Designing a minibinder against a DinB-like protein

The target is a DinB-like domain-containing protein. Its site combines a helical surface, bearing F86, Y87, Y90, L109, M110, W163 and several histidines, with loops around E96 and K158.

Target sequence: MKKLTTYALPLIVAMLAFNSSFAQQISPPKGYSHDIGNMVAMLDDIKGRIHRITLNMNQEQVDFLLDDQANRIGAMIMHLAATEKFYQVYTFENREFNEAEEEEWMTGLMLGENAREEFKGKPISYYFEIWDQVRADTKDLLKEKDDKWFDSKRKGTKMNNFWAWFHVMEHQSNHMGQIALIRSRLPQ

Starting binder: MSDYKISDEVLEMMKEQMEDEDAERVRKIVKEAGGDLYETYKLIVKEYKKKGLNSYAAALLFGYI

Structure prediction before any mutation:
Amino acid sequence: MKKLTTYALPLIVAMLAFNSSFAQQISPPKGYSHDIGNMVAMLDDIKGRIHRITLNMNQEQVDFLLDDQANRIGAMIMHLAATEKFYQVYTFENREFNEAEEEEWMTGLMLGENAREEFKGKPISYYFEIWDQVRADTKDLLKEKDDKWFDSKRKGTKMNNFWAWFHVMEHQSNHMGQIALIRSRLPQ
Amino acid sequence: MSDYKISDEVLEMMKEQMEDEDAERVRKIVKEAGGDLYETYKLIVKEYKKKGLNSYAAALLFGYI
């Protein structure tokens, strides 16, 4: 009756929580605040999945174009790095790219014919080395902030810094799907 | 030569994250730029610098490209 109901309810909840915690785990790395740390973990998880679906591609696969207006995978990786870089400047410095940053990042940011020509003939590791450095900088910058900053609304906008970095993550997840589509269409 | 053209769907997603005044301004800039991504970015930066605002519209746009 009361005793039996009490024991059964906690056991069922414990079993559900136990199963839930083994499915997929996101937790903040050491030294990060709770929400920022979970964002870092999610960003790294998505980047790791993009790396895994591309790491064994040979040069012909990395350079493959679905059609003459498509993006090569290398250009797509540079685009993810460039957009993440733009958000570093935007969220931590409240500005756009300066001239030197445009020179370095604008081709990846804009994609198109210039990116198709520039980001060709390089192994997948070339692009990931660049994105690795951008990600390392992102993580260093986020480590210096706390969840109060993360929750802070950006002046003159509807977004907080949390939503801005969610948008970076969302964007990378969208392109992960596009890269998977390209991979499924590679010639046999 | 054919670069990205900013679609109406991207504009609608941006509008949800912007004040109505800013969203209408961006829509007009995109139309003036013929939908071209680079020209839209330069016009956004120019207009927002003139008003003393940062480039949140540009940041938002690049997150949808």

The binder has 65 residues, and every higher number here belongs to the target. All structures and binding effects are computed, not measured. Each mutant is compared with the parent, the best design so far.

We begin with S55->P/Y56->V in the binder's helix 4, where the serine lies against target E96 and the tyrosine against Y90 and T157. The pair is predicted to be beneficial and becomes the parent. P55 adds packing on Y90 and R95, and V56 keeps the tyrosine's partners. Proline may steady the start of the helix, though either substitution could be responsible.

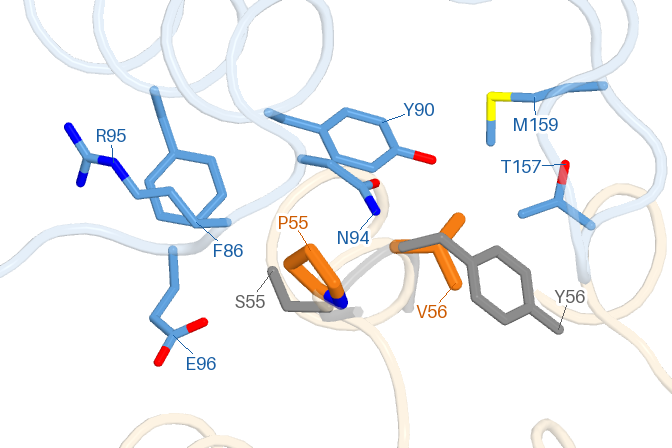
S55->P/Y56->V near Y90, R95, E96 and T157, with old side chains gray, new ones orange and target residues blue. These views use one predicted model apiece and draw its polar contacts as dashes; the text goes by what most predictions agree on, which may be fewer bonds.

In E19->P/D20->L, the glutamate rests on target G156 and the aspartate forms a salt bridge with K158. The prediction is deleterious. P19 still meets G156, but L20 finds no lasting partner, so the lost charge pair is a plausible cause.

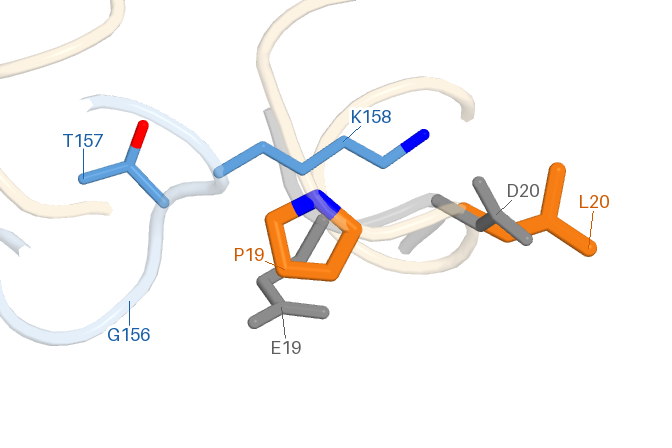
E19->P/D20->L beside target G156, T157 and K158.

L37->F enlarges a helix 3 residue that sits on target M110. This is predicted to be deleterious. The ring keeps that contact and binder Y4 gains others, while I65 leaves target H79; the contacts offer no clear explanation.

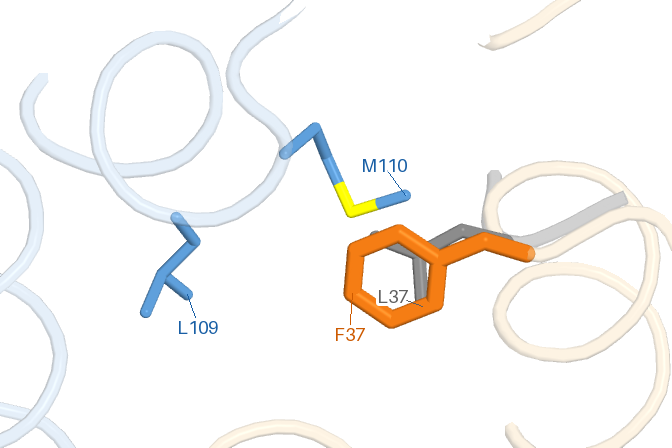
L37->F with target L109 and M110.

F62->Y adds a hydroxyl to a helix 4 ring nestled against target F86, L109 and M110. The predicted effect is strongly deleterious, and the binder can no longer be placed reliably. This greasy patch probably has no good way to accommodate a hydroxyl.

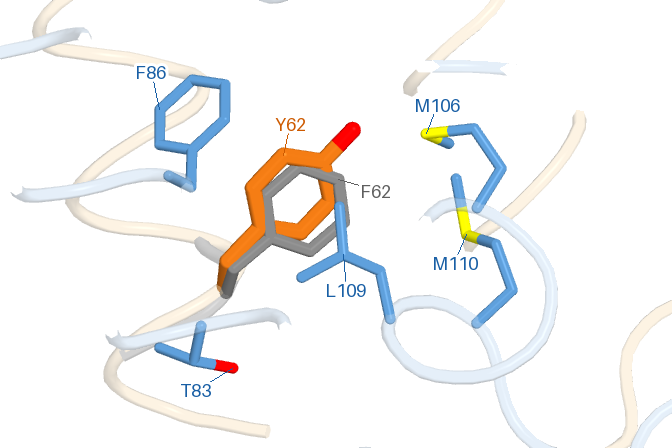
F62->Y among target T83, F86, L109 and M110.

D22->R reverses a charge in helix 2 that only grazes target G156. It is predicted to be highly deleterious, leaving no trustworthy complex. So slight a contact cannot explain that, though arginine might be repelled by the target's lysine-rich loop.

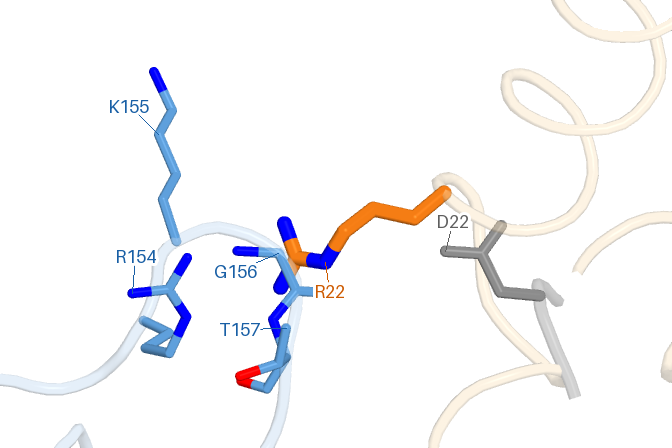
D22->R laid onto the parent's pose, near target R154, K155 and G156.

E16->N/Y41->F alters a glutamate that brushes target K158 and a tyrosine that hydrogen-bonds to E102 while packing on M106 and M110. Together they are predicted to be strongly deleterious, with no dependable binding mode. Losing the hydroxyl or the negative charge could matter, and we cannot separate the two.

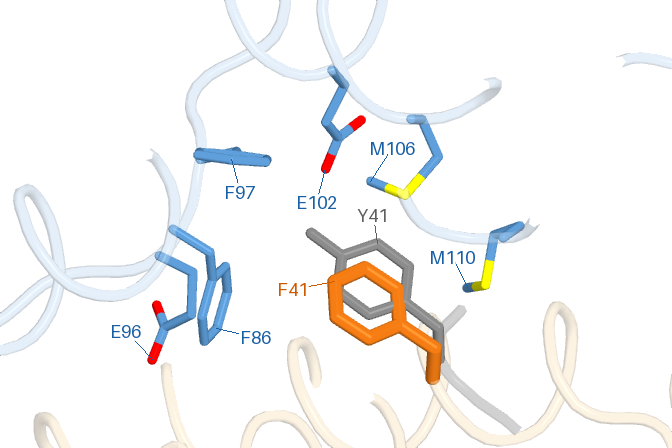
Y41->F with target E102, M106 and M110.

In Y48->R/A58->L, the tyrosine hardly reaches target N94 and the alanine touches F86. The modelled effect is beneficial, and both substitutions are carried forward. R48 makes a salt bridge with target E96, while L58 spans F86 and E96. A complementary charge and fuller packing probably suit this edge of the site, in unknown shares.

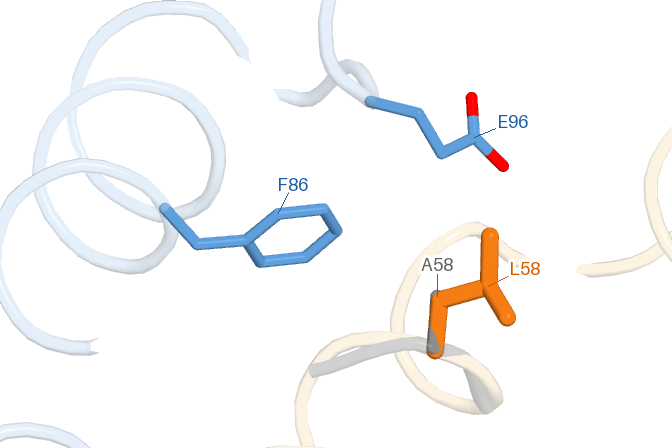
A58->L beside target F86 and E96.

D3->Y/L37->Y replaces the aspartate paired with target R116 and the leucine on M110. The prediction is neutral, so the parent stays. Y3 lies on target Q69, and Y37 keeps M110 while hydrogen-bonding to the L109 backbone. These gains may offset the lost salt bridge and hydrogen bonds elsewhere.

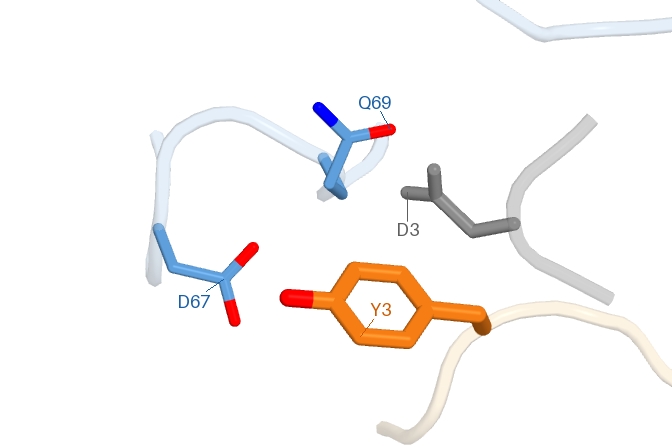
D3->Y near target D67 and Q69, with the parent laid onto the mutant's pose.

M18->N/F62->H changes a loop methionine whose backbone hydrogen-bonds to target K158, along with the phenylalanine on F86, L109 and M110. This is predicted to be severely deleterious. The binder shifts, N18 has no steady contact, and H62 merely skims target H167 and H171. Both substitutions trade a hydrophobic side chain for a polar one, and either could dislodge the binder.

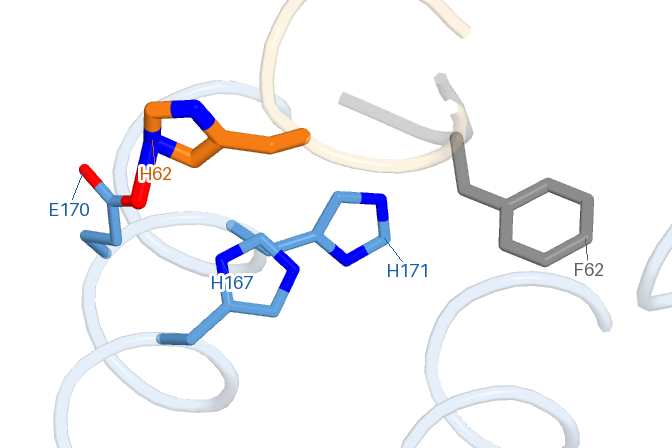
F62->H near target H167, E170 and H171, with the parent laid onto the mutant's pose.

M18->Q changes only that methionine, whose link to target K158 is through its backbone. The computed effect is strongly deleterious. Again the binder moves, and both Q18 and its neighbor Q17 lose their hydrogen bonds to K158. The methionine side chain may hold this binder loop in shape. Position 18 could therefore account for the previous result too.

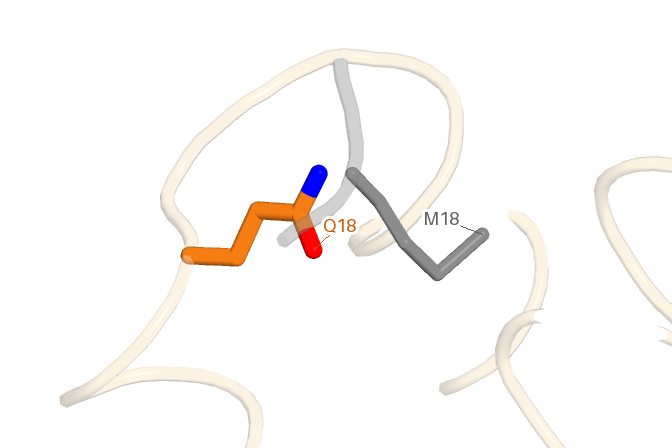
M18->Q with the parent laid onto the mutant's pose and no target residue close enough to draw.

E19->Y puts a ring where the glutamate rests on target G156. It is predicted to be deleterious by a wide margin. Y19 packs along G156, T157 and K158 and hydrogen-bonds to the T157 backbone, yet binder D20 loses its salt bridge. Both mutants at position 19 lack that bridge, suggesting that acidic residues suit this loop better than extra packing.

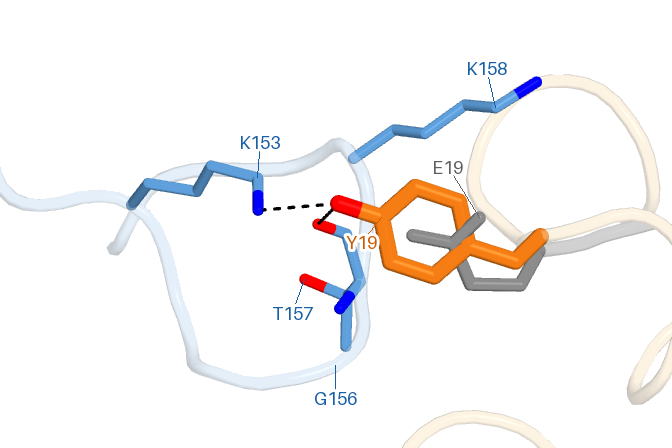
E19->Y against target G156, T157 and K158.

S2->Y/G63->A replaces a serine at the fringe of target M110 and a glycine whose backbone hydrogen-bonds to H167. The predicted result is very deleterious. Y2 reaches target D67, Q69 and A70, and A63 presses on W163 and H167, but binder residues 17 to 19 lose contacts. The added methyl may crowd a tight spot, although Y2 could also be to blame.

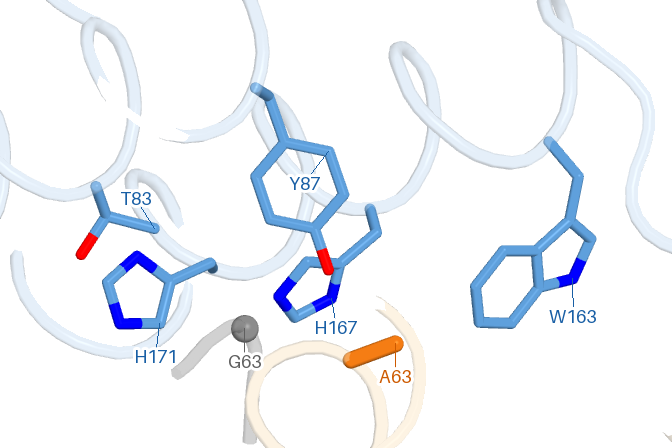
G63->A among target Y87, W163, H167 and H171.

F62->E swaps the ring on target F86, L109 and M110 for a carboxylate. This is predicted to be strongly deleterious, and no credible complex emerges. Burying a charge among nonpolar side chains is likely too costly.

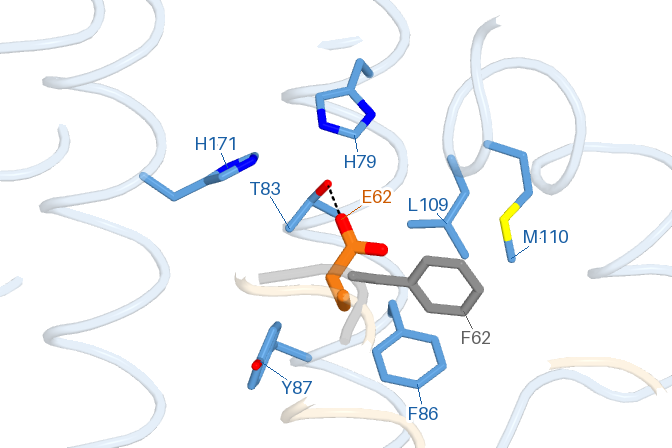
F62->E with target F86, Y87, L109 and M110.

In P55->T/F62->L, the proline contacts target Y90 and N94 through E96, and the phenylalanine covers F86, L109 and M110. The pair is predicted to be neutral and is not kept. T55 retains most of the proline's partners, and L62 holds F86 and L109. Apparently neither ring is essential.

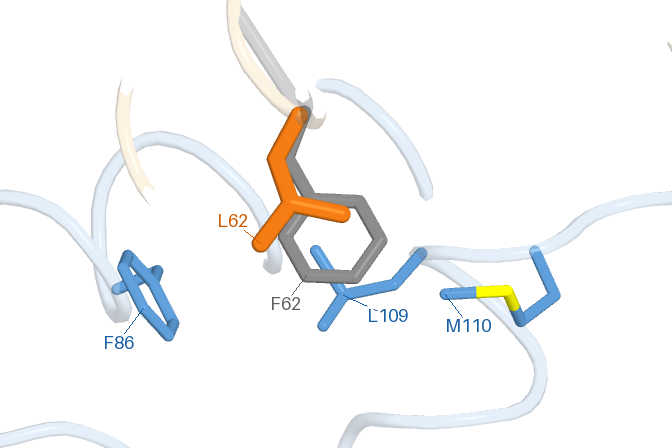
F62->L beside target F86, L109 and M110.

F62->I brings a beta-branched side chain to the same patch of F86, L109 and M110. The prediction is beneficial, making this the new parent. I62 gives up M110 but adds target T83 and Y87, while binder Y41 gains F86 and loses its hydrogen bond to E102. Isoleucine seems to fit the hollow better while staying wholly nonpolar.

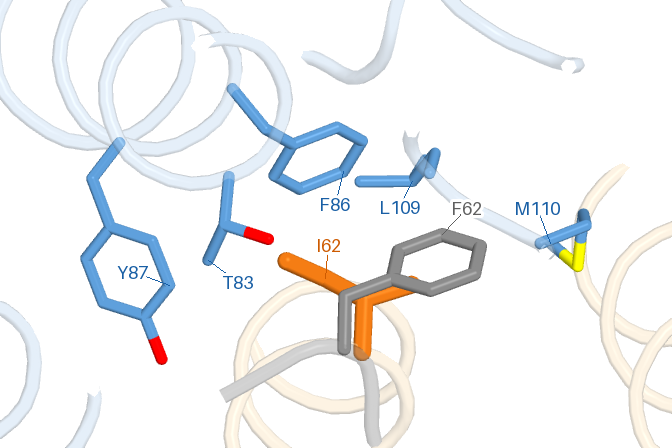
F62->I among target T83, F86, Y87 and L109.

I62->F/G63->A changes the isoleucine on target T83, F86, Y87 and L109, and the glycine bonded to H167. The combination is predicted to be strongly deleterious. F62 resumes its old contacts, while A63 packs on H167 without the backbone hydrogen bond. Reverting position 62 should only undo the earlier gain, so the larger drop points to alanine, as its previous appearance also suggests.

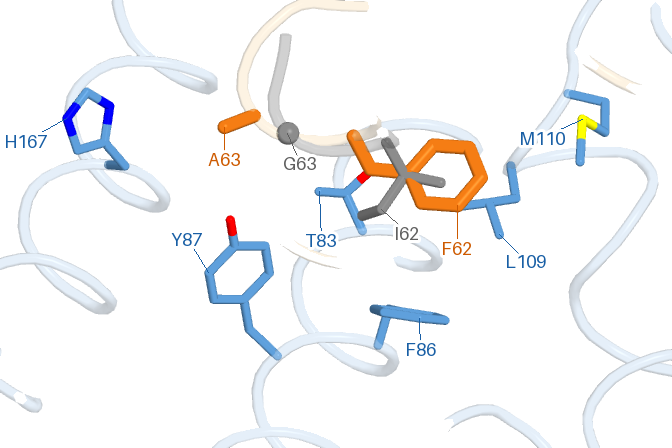
I62->F/G63->A with target F86, Y87, L109 and H167.

The best design carries Y48->R/S55->P/Y56->V/A58->L/F62->I. Its interface is modelled with confidence, and it is predicted to bind much better than the starting binder.

Final binder: MSDYKISDEVLEMMKEQMEDEDAERVRKIVKEAGGDLYETYKLIVKERKKKGLNPVALALLIGYI

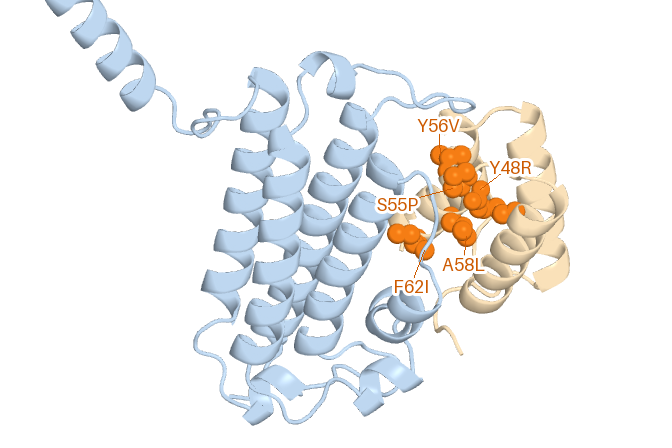
The whole final complex, with the target pale blue, the binder pale orange and side chains that differ from the start as orange spheres.

The predictions favor a binder whose helix 4 lays compact hydrophobic side chains across the target's aromatic surface: P55 and V56 at Y90, L58 at F86, L60 at W163, and isoleucine at 62 between T83, F86, Y87 and L109. Glycine is preferred at 63, against target H167. From helix 3, L37, Y38 and Y41 cover target M110. Around this core, the favored design pairs binder R48 with E96, D20 with K158 and D3 with R116, and keeps M18 in the loop whose backbone meets K158.

The predictions argue against polar or charged groups at 62, a polar amide at 18, losing the acids at 19, 20 and 22, and probably any added bulk at 63. Extra contacts at the rim do not in themselves improve predicted binding, particularly when they displace existing ones.